How can one small protein cover greasy helices, satisfy the charges beside them and hydrogen-bond to an exposed strand? That was the problem posed by this site on a bacterial Activator of Hsp90 ATPase homologue 1/2-like C-terminal domain-containing protein. All structures and binding effects here were computed, and none was measured.

Target sequence: MSDLKSAVFKIHIEAPIQRVWEALTREKEVLPHFYNSVMHTPALAAGSPLRIRSLDEKFTAVVGDILEVEAPRRFVHTMMFTQLEDAPSKVTYELTEKDGGTELIMLLDDVPAGSKSEGYMMSGGPFITETLKGVIENGRPPLKHRMFLGMIGLFGFMTPKVCRTENWSFDRKIS

Starting minibinder, 64 residues: DDDDIIFGLPRREAWDLFFDLGFYFVYESDDDVDNELLGDTEVLTIREYARLRGYPADWRPRYQ

Predicted starting complex, target first:
């Protein structure tokens, strides 16, 4: 039995809670904070599968299941990186109206200690929160984040074949 | 299969390294811009999170 870790990231976003919620849960549109991917799900509701896919739909990088949706305050889903073989983790987003804006808390849970997933999630948490803030407040991610996103697009040819979307249909069980 | 070689590594390993380097680029700076690398994001312990939410000090996230 591997050890499990948690991590918590908090950021203040100068925008109404509904605006932050929509940016976080947007379907069929590019999500800069998720590495310019698109969220695919049959329904934004508990029990639905979640797939984070490239815009051209050739690759699926993150898969999971939605556990809770309480708009505009709480979104909980499991996740697994398709290029890795680590057990699924859990992500919780919590939004609270505060000081004329929105406090976003991102709680990572069930993260296998010492795994590559841990590394990605610990680095990815601040990437997500900072990019989301930048897009909402300034219309674009921070500079270094934009440069990394551009490199991801440029080096897309390196994407592992195991990540190809045909391997990760909605019918494939993750947990 | 993902065993083909890219930049001297198996494809999966090359992809993993590419992301490691990207995060290193985003978060490290010789400009002393640690605040910009993390920006406005605070990292909390579980204890600090519990306090923020008014949970007991020994609260832990529940495994799904």
């Amino acid at each position: 039995m591997s050890d499990l870790k948690s991590a918590v990231f908090k950021i203040h976003i100068e925008a109404p809670i509904q605006r932050v919620w929509e940016a976080l849960t947007r379907e069929k549109e590019v999500l800069p904070h998720f590495y310019n991917s698109v969220m695919h799900t049959p329904a934004l509701a508990a029990g639905s599968p979640l797939r984070i896919r490239s815009l051209d739909e050739k690759f699926t990088a993150v898969v999971g299941d939605i556990l809770e949706v309480e708009a505009p305050r709480r979104f909980v889903h499991t996740m697994m990186f398709t290029q890795l073989e680590d057990a699924p983790s859990k992500v919780t987003y919590e939004l609270t109206e505060k000081d004329g804006g929105t406090e976003l808390i991102m709680l990572l849970d069930d993260v296998p200690a010492g795994s590559k997933s841990e590394g990605y999630m610990m680095s990815g948490g601040p990437f997500i929160t900072e990019t989301l803030k930048g897009v909402i407040e300034n219309g674009r991610p921070p500079l270094k984040h934009r440069m990394f996103l551009g490199m991801i697009g440029l080096f897309g040819f390196m994407t592992p074949k195991v990540c190809r979307t045909e391997n990760w249909s909605f019918d494939r069980k993750i947990s | 299969d993902d065993d083909d070689i890219i930049f001297g590594l198996p494809r999966r390993e090359a992809w993993d390294l590419f992301f490691d380097l990207g995060f290193y680029f985003v978060y490290e700076s010789d400009d002393d811009v640690d605040n910009e690398l993390l920006g406005d994001t605070e990292v909390l312990t579980i204890r600090e999170y519990a306090r923020l939410r008014g949970y007991p000090a020994d609260w832990r996230p529940r495994y799904q």

The binder laid its first helix against the target's helices, then ran through a long loop into a short strand and a second helix. Every mutation below was in the binder, and each mutant was built on and compared with the current lead.

## Mutant 1: Both helices and the loop

Val26 to Gln, Thr41 to Met and Leu52 to Asn were strongly disfavored by the calculation. Loop residue Thr41 had hydrogen-bonded to target Thr129 and Glu130, while Val26 had rested against target His145 and Phe148. No reliable complex emerged, so blaming the lost hydroxyl or hydrophobic packing remained an inference.

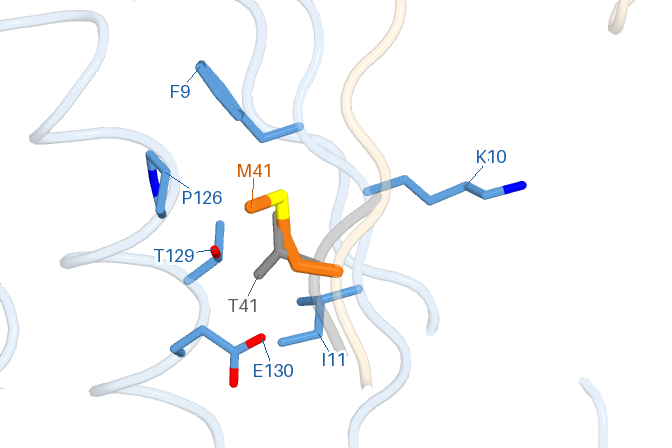
Thr41 to Met near target Thr129 and Glu130, with the old side chain gray, the new one orange and target residues blue. Each close-up shows one of several predicted models, with close polar atoms joined by dashes; a bond that most other predictions lack is treated as absent in the text.

## Mutant 2: Added charges and a histidine

Gly22 to Glu, Ser29 to Asp, Thr41 to His and Tyr49 to Arg came out far behind in the prediction. The binder's placement was uncertain. Besides removing the threonine hydroxyl, the mutations introduced possibly awkward charges where Gly22 had approached target Phe148 and Tyr49 had covered target Val8, Ile105 and Leu107.

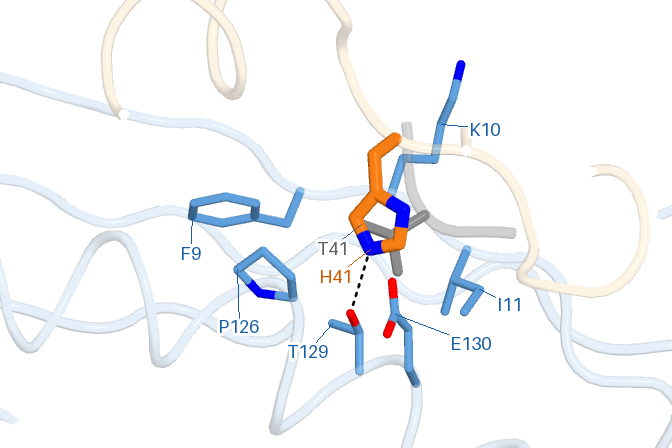
Thr41 to His beside target Phe9, Thr129 and Glu130.

## Mutant 3: Leucine in the first helix

Phe18 to Leu, Leu38 to Pro, Gly39 to Asn and Trp59 to Tyr were predicted to be neutral and were not kept. Leu18 retained target Phe155 but no longer reached Phe148, Met151 or Ile152, and Pro38 gave up target Pro126. The contacts did not explain why these losses were tolerated.

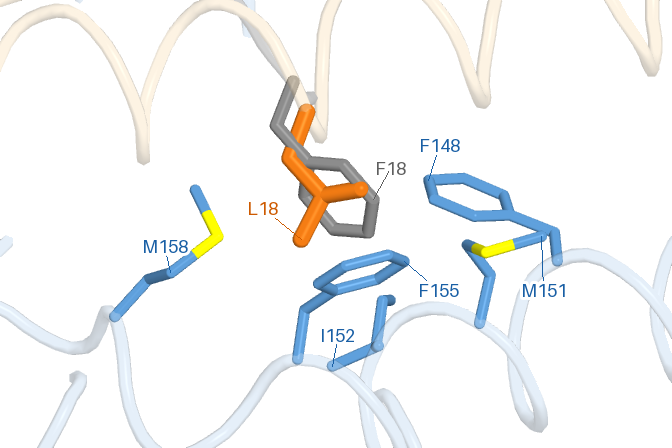
Phe18 to Leu among target Phe148, Met151, Ile152 and Phe155.

## Mutant 4: Entering the strand

Arg12 to Met, Asp40 to Leu, Thr41 to Val and Glu42 to Asp had a strongly negative predicted effect. Arg12, Asp40 and Glu42 had formed salt bridges with target Glu85, Lys133 and Lys10, respectively. Removing or shortening these charged groups may have hurt, as may losing the Thr41 hydroxyl, but no dependable structure showed how.

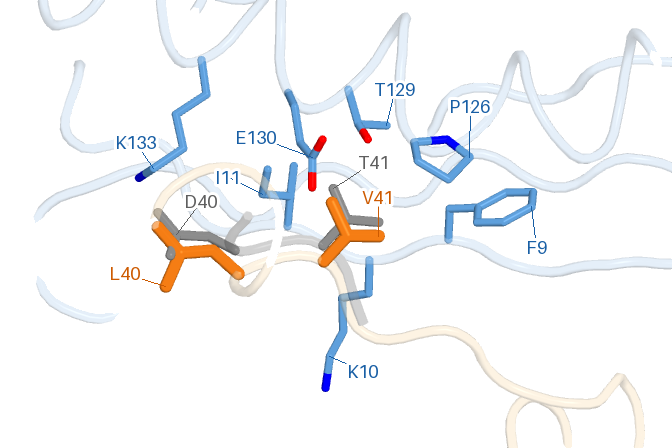
Thr41 to Val and Asp40 to Leu near target Glu130 and Lys133.

## Mutant 5: More polar rings

Phe19 to His, Phe25 to Tyr and Leu52 to Lys were inferior by the score. The binder sat differently, losing the packing of Phe19 against target Tyr120, Phe148 and Ile152 and of Phe25 against target Lys144 and Met147. Histidine was perhaps too polar for that greasy patch.

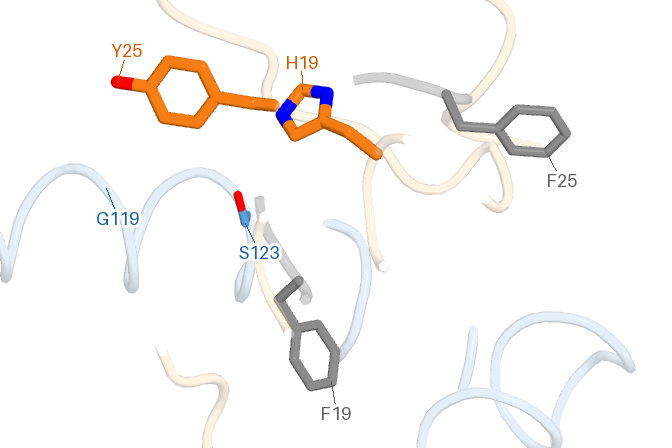
Phe25 to Tyr and Phe19 to His with target Gly119 and Ser123, the old binder superimposed on the new pose.

## Mutant 6: Two glutamates

The calculation heavily disfavored Arg11 to Tyr, Asp40 to Glu, Thr41 to Leu and Tyr49 to Glu. In a rearranged complex, Leu41 lay against target Met147 and Glu40 had no lasting partner. This suggested that the loop's polar bonds had helped position the binder.

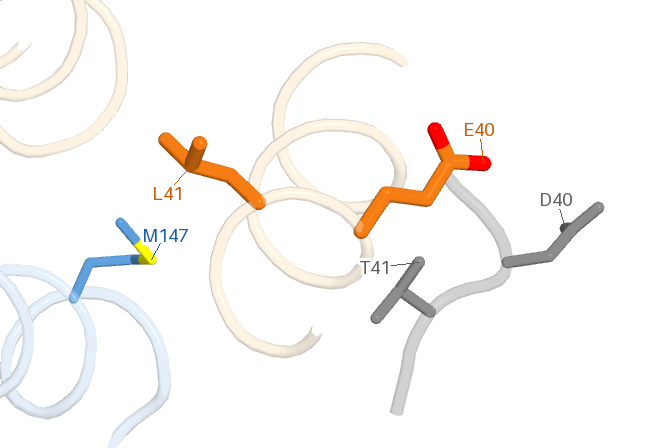
Thr41 to Leu and Asp40 to Glu with target Met147, the old binder overlaid.

## Mutant 7: A ring in the loop

Leu37 to Phe, Leu38 to Val, Gly39 to Asn and Arg47 to Glu came out ahead in the prediction, giving a new lead. Leu37 had lacked a steady partner, whereas Phe37 spread across target Lys133, Gly134, Glu137, Asn138 and Pro142. Val38 met target His145, and the Asn39 backbone hydrogen-bonded to target Glu130. A better-seated loop probably helped, though no mutation was tested alone.

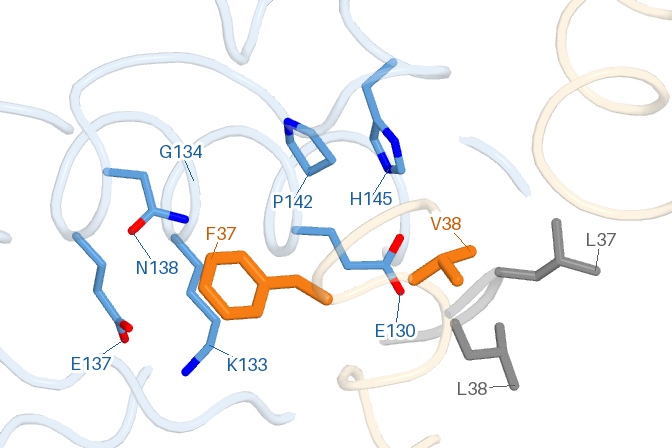
Leu37 to Phe and Leu38 to Val near target Lys133, Pro142 and His145, the old binder overlaid.

## Mutant 8: More bulk and a charge reversal

Phe25 to Trp, Val33 to Ile and Arg53 to Glu were predicted to be beneficial, and all joined the current lead. Trp25 preserved contacts with target Lys144 and Met147, while Ile33 additionally reached target Leu143. Extra hydrophobic surface may have outweighed position 53 trading a salt bridge with target Glu94 for likely repulsion from target Glu103.

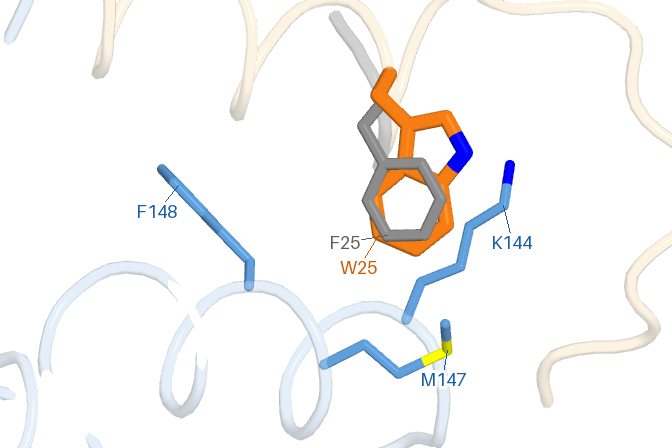
Phe25 to Trp beside target Lys144, Met147 and Phe148.

## Mutant 9: Valines and aspartates

Asp2 to Pro, Val26 to Gly, Val38 to Ser and Asp40 to Asn were far inferior by the score. Pro2 lost hydrogen bonds to the target backbone at Lys161 and Val162, and the valines' packing on target Lys144, His145 and Phe148 largely vanished. Glycine may also have loosened the first helix. Asn40 stayed engaged with target Glu130.

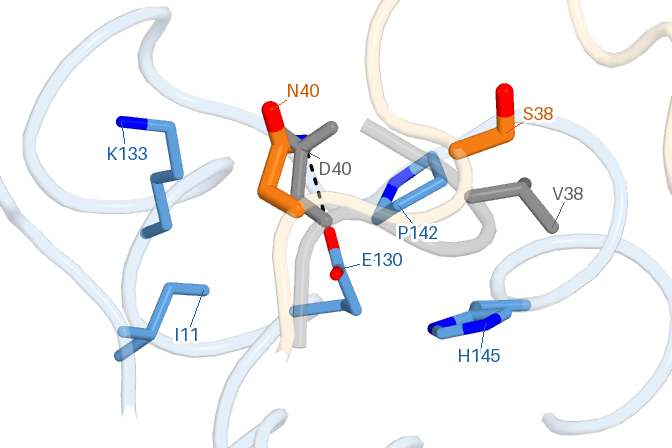
Asp40 to Asn and Val38 to Ser near target Glu130, Lys133 and His145.

## Mutant 10: Three charged positions

For Asp2 to Glu, Arg11 to Ile and Asp40 to Val, the predicted effect was negative. Arg11 had hydrogen-bonded to the backbone of target Phe157, which an isoleucine side chain cannot do. The binder shifted, bringing Ile11 to target Tyr35, Ser123 and Phe148, freeing Glu2 and pulling Trp15 off target Met158.

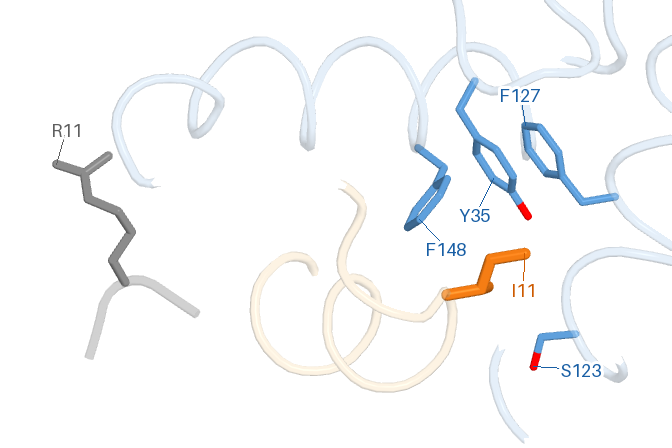
Arg11 to Ile with target Tyr35, Ser123 and Phe148, the old binder overlaid.

## Mutant 11: Serine in the loop

Phe37 to Ser, Val38 to Ile and Asp40 to Asn came out about level in the prediction, leaving the current lead in place. Ser37 only grazed target Glu130 and Pro142, and Ile38 left target His145. The broad packing of Phe37 therefore seemed dispensable.

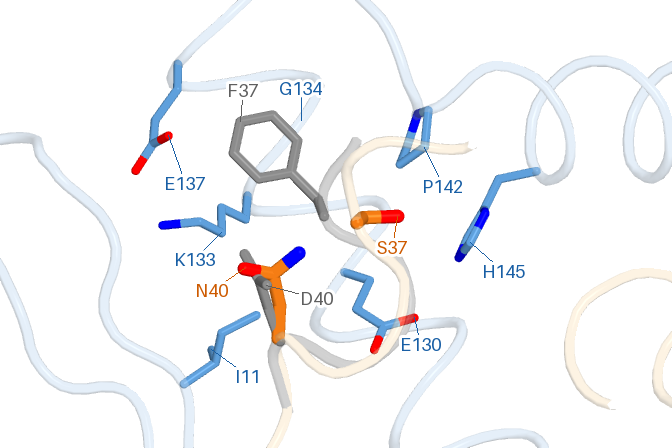
Phe37 to Ser and Asp40 to Asn near target Glu130, Lys133 and Pro142.

## Mutant 12: Four nonpolar replacements

Phe18 to Met, Gly22 to Ala, Asp31 to Val and Phe37 to Leu were favored by the calculation and carried forward. Flexible Met18 lay against target Ile152, Phe155 and Met158, while Ala22 covered target Phe148 and Met151, plausibly also steadying the helix. Val31 exchanged a salt bridge to target Lys144 for a backbone hydrogen bond, and Leu37 retained target Lys133 and Pro142. Their individual contributions remained unresolved.

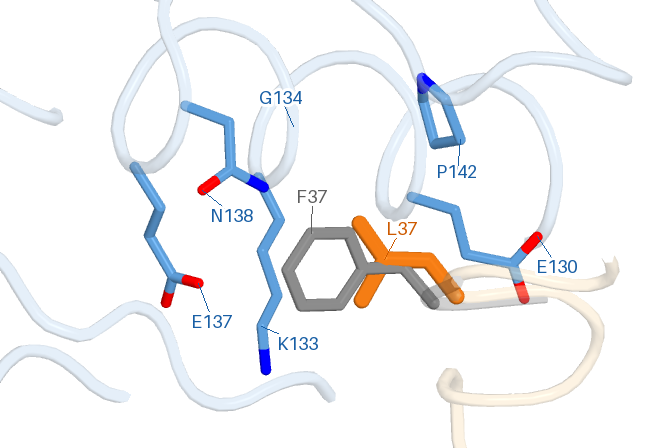
Phe37 to Leu beside target Glu130, Lys133 and Pro142.

## Mutant 13: Helix end and strand

Tyr27 to Arg, Glu42 to Leu and Leu44 to Trp were predicted to be highly deleterious. Tyr27 had touched target Pro126 and hydrogen-bonded to Glu130 and the Phe127 backbone. Binder residues 42 and 44 had paired with the target strand at Lys10 and Val8, with Glu42 adding a salt bridge. The new model was too uncertain to separate these possible losses.

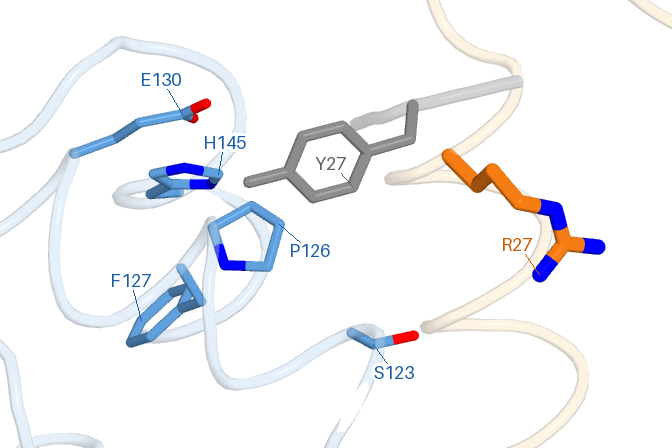
Tyr27 to Arg near target Pro126, Phe127 and Glu130.

## Mutant 14: Neighboring phenylalanines

With Asp2 to Met, Ile33 to Phe, Asp34 to Phe and Leu44 to Ala, the design fell far behind in the prediction. Both rings found target Leu143, and Ala44 kept its strand pairing. Met2, however, lost the hydrogen bonds to target Lys161 and Val162, one possible cause.

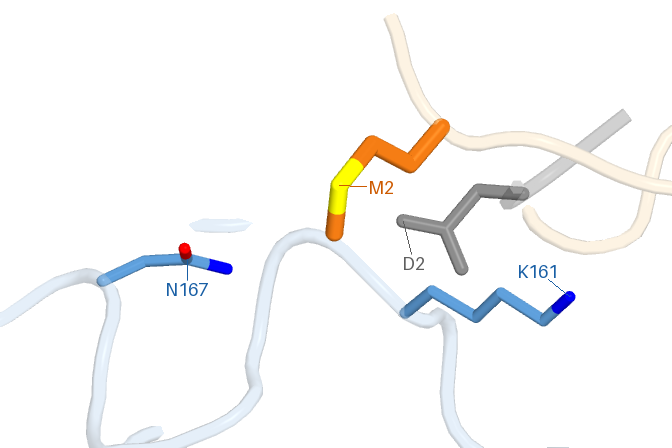
Asp2 to Met with target Lys161 and Asn167, the old binder overlaid.

## Mutant 15: Tryptophan at position 23

The predicted effect of Phe23 to Trp, Asn35 to Tyr and Leu37 to Ile was sharply negative. Phe23 had nestled among target Tyr35, Ser123, Gly124, Phe127 and Phe148. Tryptophan lost target Tyr35 and Gly124, suggesting a poorer fit, and neither new loop residue held on to the target.

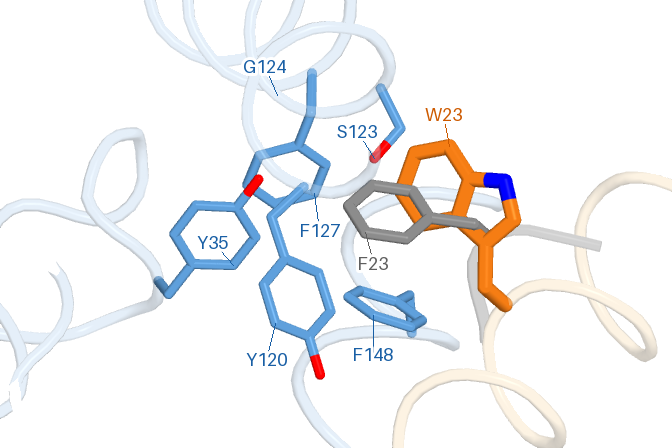
Phe23 to Trp among target Tyr35, Phe127 and Phe148.

## Mutant 16: Two helix rings

Phe19 to Ser, Phe23 to Met, Val31 to Ile and Ile33 to Met were greatly inferior by the score. Met23 retained only target Phe148, and the other new residues made no persistent contact. Removing both rings probably hollowed out the hydrophobic center of the interface.

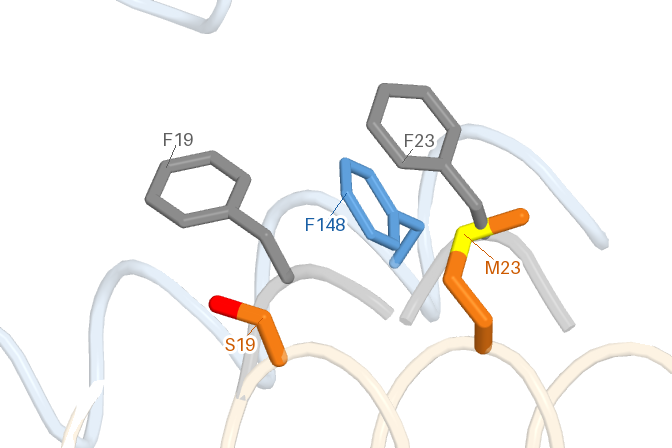
Phe23 to Met and Phe19 to Ser with target Phe148, the old binder overlaid.

## What the predictions favored

The best design was mutant 12, which also carried the mutations from mutants 7 and 8, except that position 37 returned to leucine. It came out far ahead of the start in the prediction, with a confidently modeled interface.

Final sequence: DDDDIIFGLPRREAWDLMFDLAFYWVYESDVDIDNELVNDTEVLTIEEYARLEGYPADWRPRYQ

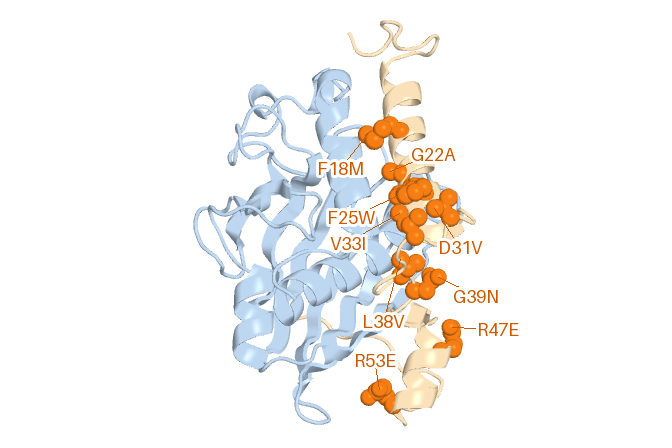
The final complex, with the target pale blue, the binder pale orange and side chains differing from the start as orange spheres.

Because mutations came in groups, each positional preference was an inference. The predictions favored a hydrophobic helix face around target Phe148, with phenylalanines at binder positions 19 and 23, supported by Met18, a small Ala22, Trp25 and Val26. Positions 18 and 37 tolerated varied side chains.

They also favored polar anchors: Asp2 and Arg11 for the target backbone, Tyr27 and Thr41 for target Glu130, and a paired strand with Glu42 facing target Lys10. Changes to avoid, judging from the disfavored mutants, included replacing Thr41 or Asp2, making position 19 polar, swapping Phe23 for a bulkier or nonaromatic side chain, and stripping the hydrophobic group from position 26.